The target is an ESAT-6-like protein from a Lachnospiraceae bacterium, and the binder is a helical miniprotein of 70 residues.

Target sequence: MNIIETNTETMKTDTGTISGYISNLRNASKAIEGIIGTLSGSWEGEAATTYETRLKNDVTKLNELIDAISELNQGTQTAGTRYEQCENNVADIISSINV

Starting binder sequence: NSLRDFLSGASPSELIRPAIEPMEEFAEELRDLAAFLARSPGSELARAAAELFPIADDMFETLDELRRAV

Co-folded model of the target and the binder:
């Protein structure tokens, strides 16, 4: 019965899957930071100064957003892990529409 | 009880979702920068553009998937 419904997958959003997406975003941010460093040495002019400053500021904001959702996901994952361990009948809990 | 309230009221989707749109806006800015660099003289700028486009595309794809997961 539980195999048939895709909405069960939606209701059981996997914090591990979200962690993977957060990791992808963090990897992208690191790659962008590397490119900024390369550009700082080779990009010149008024446009370069303006864009570089905006990009550095926006990467900082991006990292803050990634950190925020990472902390939210980690808090949820920690709580879920502890309750799953205490109630390591986890399929029963989910089937009952409770944790 | 608190577990039911957690699942119904303060789900990860509700807490994470507001961060998605600003990150999509950043990915659009990254594409705009890459397009500008691609038209600029200099092989290092063109190389940076070639590296930035796939990163922006990966961000959009990841954020779209994150939006569906939360």

The site is a long, mostly hydrophobic face of the target's helices, running from I18, Y21 and L72 past L25, I32, L55 and L62 to a loop bearing S42 and W43. The charged R54, D58 and K61 lie along one side. The binder covers this face with its second and third helices.

Every structure and binding outcome here is computed, not measured. Each step is compared with the parent, the best design up to that point.

## Step 1: position 33

With L to V at position 33, the binder is predicted to be a much stronger partner for the target. In the binder's second helix, L33 touches the target's W43, Y51 and L55. Valine keeps the aromatic partners and gives up L55, which the binder's L30 picks up. The smaller side chain may let the helix settle more comfortably, although the binder's F36 and L45 lose W43. V33 is carried forward.

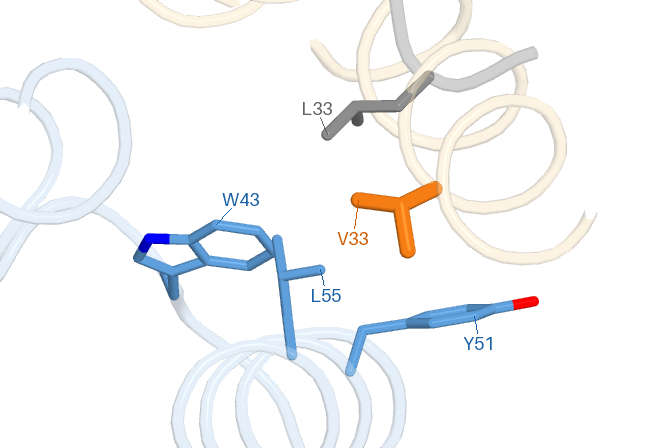
L to V at position 33 near the target's W43, Y51 and L55, with the old side chain gray, the new one orange and target residues blue. The close-ups each come from a single predicted structure, whose polar contacts are dashed; only those that persist from model to model count as bonds in the text.

## Step 2: position 26

After F to R at position 26, the predicted affinity is far lower. The binder's F26 lies mid-interface against the target's I32, L55, D58, V59 and L62, whereas the arginine variant cannot be placed reliably at all. Putting a charge where a ring covers this largely nonpolar patch is probably too costly. The parent is kept.

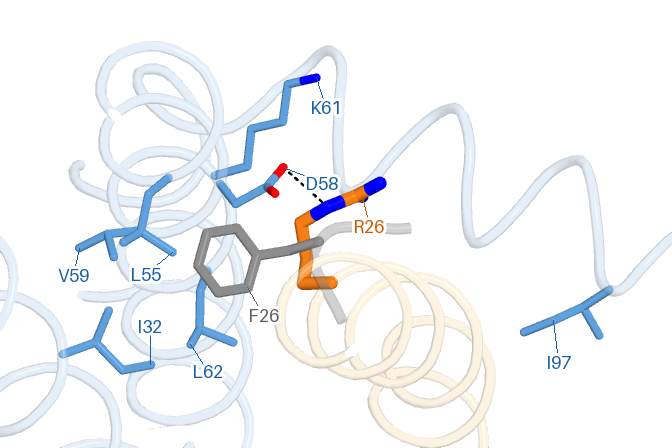
F to R at position 26 among the target's I32, L55, D58, V59 and L62.

## Step 3: position 62

For the variant with T to D at position 62, modelled binding is weaker than the parent's. In the binder's third helix, T62 meets the target's Y21, N24 and L25. Aspartate makes a hydrogen bond to N24 and stays against L25, but loses Y21. The new bond apparently does not repay the lost packing and the cost of a carboxylate beside leucine. T62 stays.

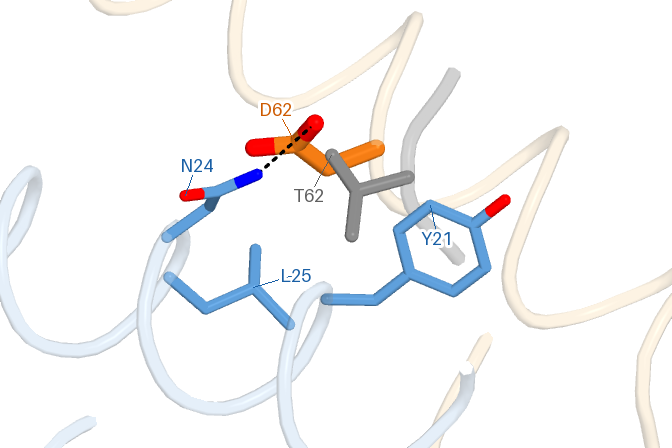
T to D at position 62 with the target's Y21, N24 and L25.

## Step 4: position 45

The complex with L to H at position 45 is predicted to hold together more tightly. Early in the binder's third helix, L45 rests on the target's L39. Histidine forms hydrogen bonds to the target's S42, including its backbone, and the binder's L37 gains contact with L39. A polar side chain plausibly suits this loop-side edge better than leucine does. H45 joins the parent.

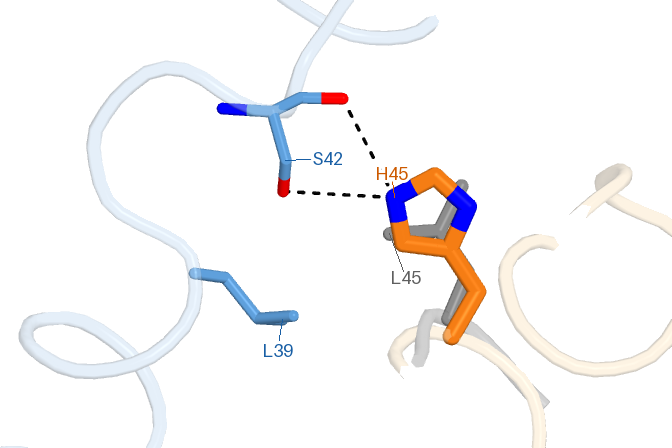
L to H at position 45 beside the target's L39 and S42.

## Step 5: positions 29 and 30

The computed effect of E to R at position 29, together with L to F at position 30, is favorable. The binder's E29 pairs with the target's R54 but sits near the like-charged D58. Arginine reverses this, bridging to D58 and lying near R54, which now pairs with the binder's D32.

The binder's F30 keeps leucine's contacts with the target's I32 and L55 and extends to D58, V59 and L62. The binder's F26, in turn, leaves I32 and L55 and reaches the target's K61. Better charge pairing and fuller packing could each contribute, so neither replacement can take the credit alone. Both are carried forward.

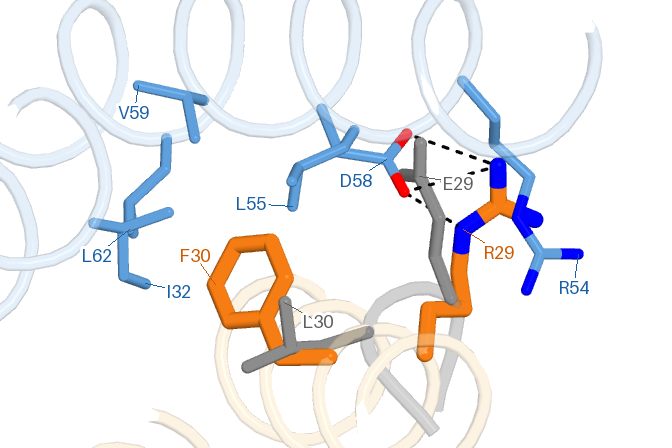
E to R at position 29 and L to F at position 30 with the target's I32, R54, L55, D58, V59 and L62.

## Step 6: position 26

On the present parent, F to R at position 26 gives a binder predicted to be about equally effective. The binder's F26 now touches the target's D58, K61, L62 and L65. Arginine loses the leucines, keeps K61 and forms a salt bridge with D58. The likely difference from step 2 is that the binder's F30 now covers the hydrophobic center, leaving position 26 at the charged margin. The same replacement can thus fare very differently once its neighbors change. The parent retains F26.

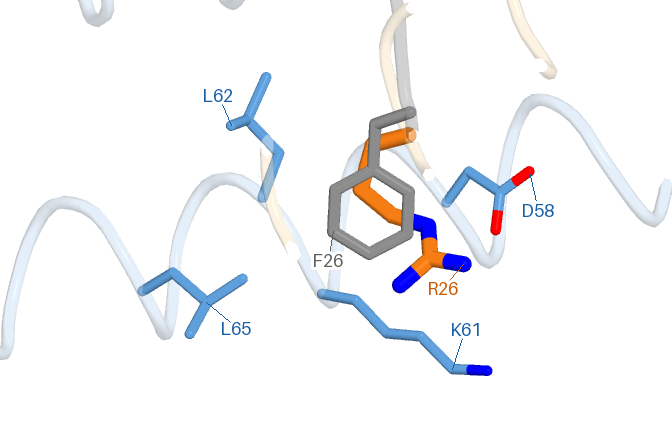
F to R at position 26 with the target's D58, K61, L62 and L65.

## Step 7: position 15

After L to Q at position 15, the expected affinity is about the same. Both side chains, near the start of the binder's second helix, lie against the target's L72. Glutamine's methylene groups may supply all the packing this spot needs. L15 remains.

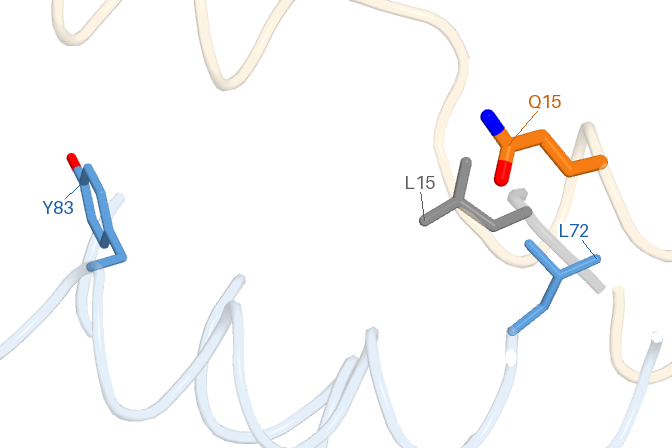
L to Q at position 15 near the target's L72 and Y83.

## Step 8: positions 45 and 65

With H to E at position 45 and E to G at position 65, predicted binding is on par with the parent's. The binder's E45 only grazes the target's L39 and S42, without histidine's hydrogen bond to the backbone. Its G65 all but loses the target's Y21. Unless the replacements offset each other, neither contact is essential, and the gain in step 4 may owe more to polarity than to a particular bond. Neither is adopted.

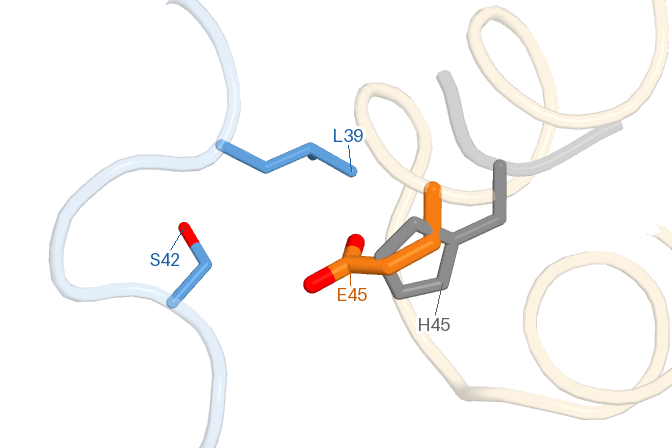
H to E at position 45 beside the target's L39 and S42.

## Step 9: position 45

The complex with H to K at position 45 is modelled as about as tight as the parent's. Lysine loses the target's L39 but, like histidine, touches S42 and donates a hydrogen bond to its backbone. This edge seems to accept polar side chains of either charge. H45 is retained.

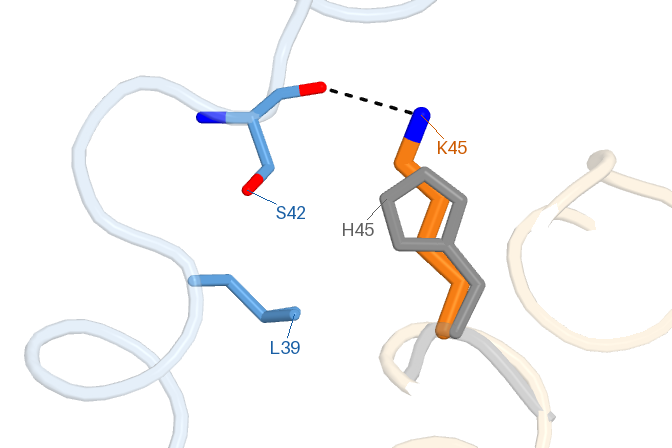
H to K at position 45 beside the target's L39 and S42.

## Step 10: position 65

The predicted effect of E to S at position 65 is neutral. Late in the binder's third helix, serine touches the target's Y21 just as glutamate does, suggesting that neither length nor charge matters much here. The parent is unchanged.

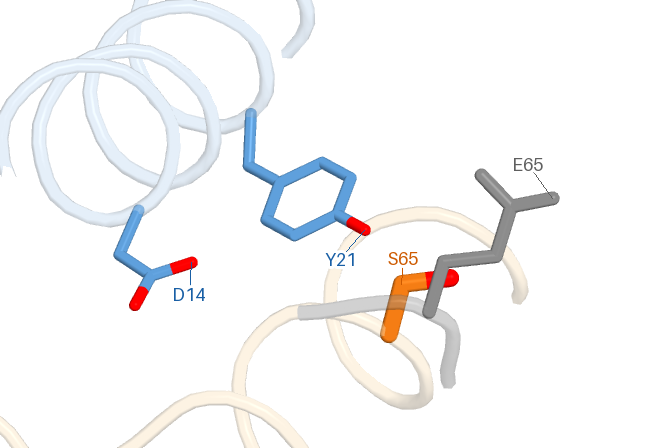
E to S at position 65 near the target's D14 and Y21.

## Step 11: position 10

The variant with A to S at position 10 is expected to be as good a binder as the parent. In the loop before the binder's second helix, the backbone of A10 makes a hydrogen bond to the target's Y83. Serine has no lasting contact with the target, so that bond appears dispensable. A10 stays.

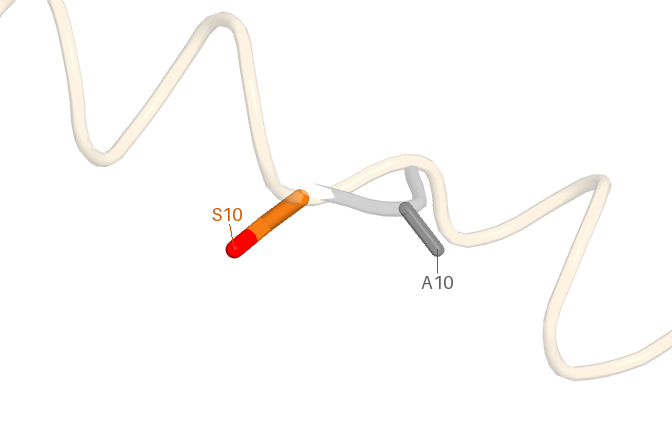
A to S at position 10, with the old binder overlaid on the new pose and no target residue close enough to draw.

## Step 12: position 30

After F to N at position 30, the computed affinity is far lower. The binder's F30 spans the target's I32, L55, D58, V59 and L62, while asparagine merely brushes I32 and L55. The salt bridge from the binder's D32 to the target's R54 also disappears. A short polar amide probably leaves the hydrophobic center unfilled and finds no good hydrogen-bonding partner there. F30 is kept.

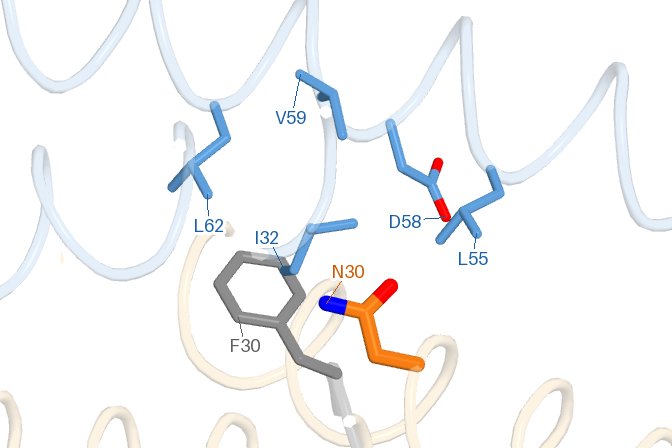
F to N at position 30 among the target's I32, L55, D58, V59 and L62.

## Step 13: position 4

For R to Y at position 4, modelled binding matches the parent's. Neither side chain, in the binder's first helix, keeps a steady contact with the target, so exchanging a charge for a ring has little to act on. R4 remains.

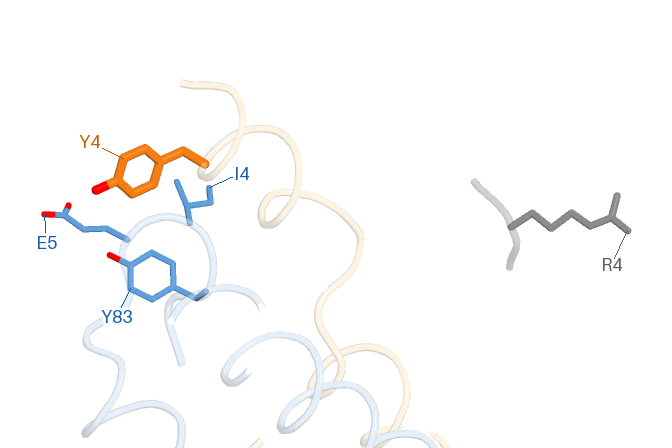
R to Y at position 4 near the target's I4, E5 and Y83, with the old binder overlaid on the new pose.

## Step 14: positions 10 and 63

The complex with A to D at position 10 and L to N at position 63 is predicted to be less tight. Aspartate loses the backbone hydrogen bond to the target's Y83. In the third helix, asparagine scarcely reaches the target's L25, which leucine packs against, and the binder's M23 loses the target's L62. Since step 11 loses the Y83 bond harmlessly, poorer packing at position 63 is the likelier cause, though the new charge at position 10 cannot be excluded. Neither replacement is kept.

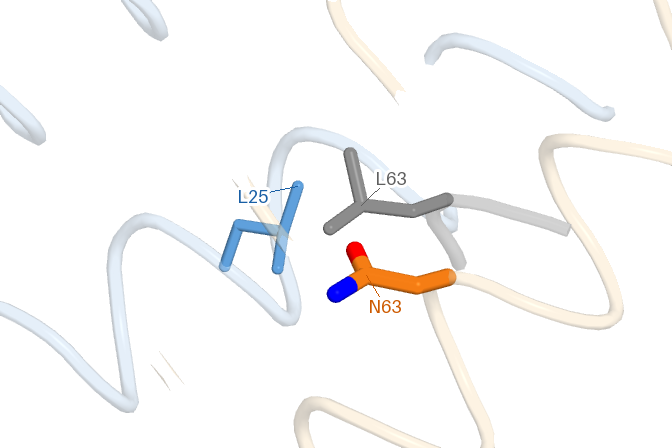
L to N at position 63 beside the target's L25.

## Step 15: position 65

On its own, E to G at position 65 has a neutral predicted effect. Glycine has no side chain and makes only a faint contact with the target's Y21. In agreement with steps 8 and 10, glutamate's contact with that ring seems to add little. The parent keeps E65.

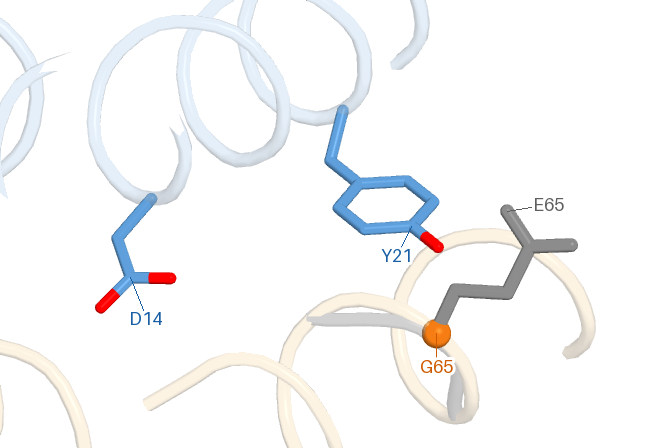
E to G at position 65 near the target's D14 and Y21.

## Step 16: position 4

With R to S at position 4, the binder is predicted to be equally effective. Serine, like arginine and tyrosine, makes no persistent contact with the target, which fits a position outside the working interface. The parent stands.

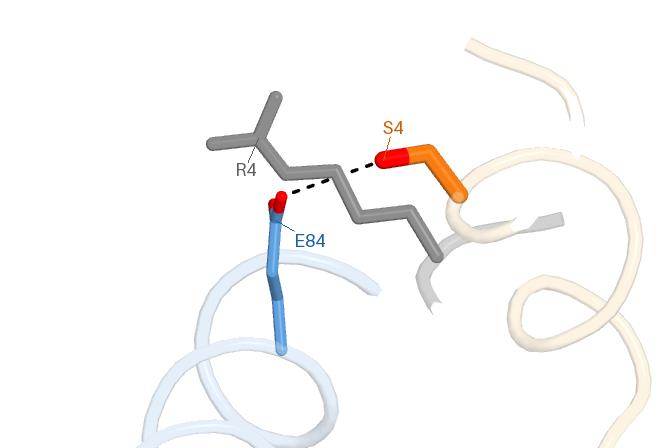
R to S at position 4 near the target's E84, with the old binder overlaid on the new pose.

## Step 17: position 44

After E to L at position 44, the expected affinity is essentially unchanged. At the start of the binder's third helix, E44 touches the target's L39 and makes a hydrogen bond to S42. Leucine gives up that bond and lies against the target's T38 and L39, perhaps an even trade of polar for nonpolar contact. E44 is retained.

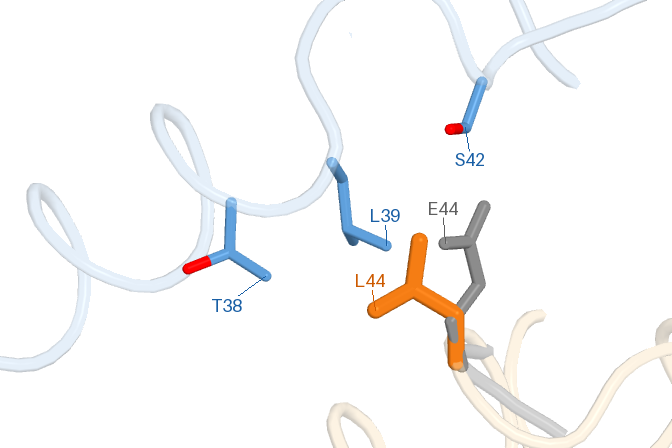
E to L at position 44 near the target's T38, L39 and S42, with the old binder overlaid on the new pose.

## Step 18: position 66

For L to Y at position 66, predicted binding is weaker than the parent's. Near the end of the binder's third helix, both residues meet the target's I18 and Y21, so the contacts do not explain the loss. The larger, hydroxyl-bearing ring may simply fit less well. L66 stays.

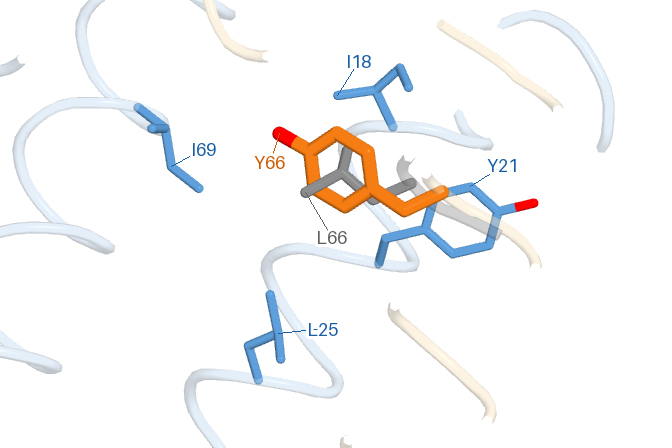
L to Y at position 66 with the target's I18, Y21, L25 and I69.

## The resulting design and what the target favors

The best design is the one reached in step 5, combining V33, H45, R29 and F30. It is predicted to bind far better than the starting binder, with a confidently modelled interface.

Final binder sequence: NSLRDFLSGASPSELIRPAIEPMEEFAERFRDVAAFLARSPGSEHARAAAELFPIADDMFETLDELRRAV

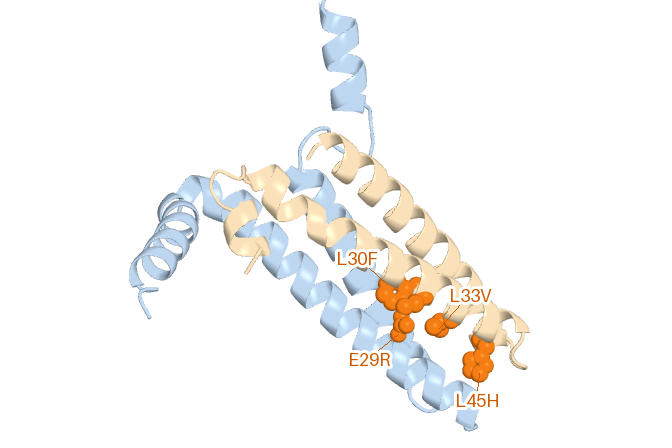
The whole final complex, with the target pale blue, the binder pale orange and the side chains that differ from the start as orange spheres.

The predictions favor a large hydrophobic side chain over the target's I32, L55, V59 and L62. The binder's F30 supplies it in the final design, and F26 does so earlier. A polar or charged replacement of whichever ring holds that role is the change most to be avoided. Nearby, against the target's W43 and Y51, position 33 does better with valine than with leucine.

Along the target's I18, Y21 and L25, the models prefer the binder's uncharged T62 and its L63 and L66. Aspartate at position 62 and tyrosine at 66 are disfavored, as is probably asparagine at 63. The binder's I16, M23, L37, L52, I55 and M59 complete the nonpolar face, though they are not varied here.

At the margins, the predictions favor a polar residue at position 45 beside the target's S42. They also accommodate the binder's R29 and D32 opposite the target's D58 and R54, although the benefit of this pairing is not separated from that of F30. Positions 4, 15, 44 and 65 tolerate the replacements tried, and position 10 accepts serine. Overall, the models favor a well-filled hydrophobic center with polar and charged groups kept to its edges.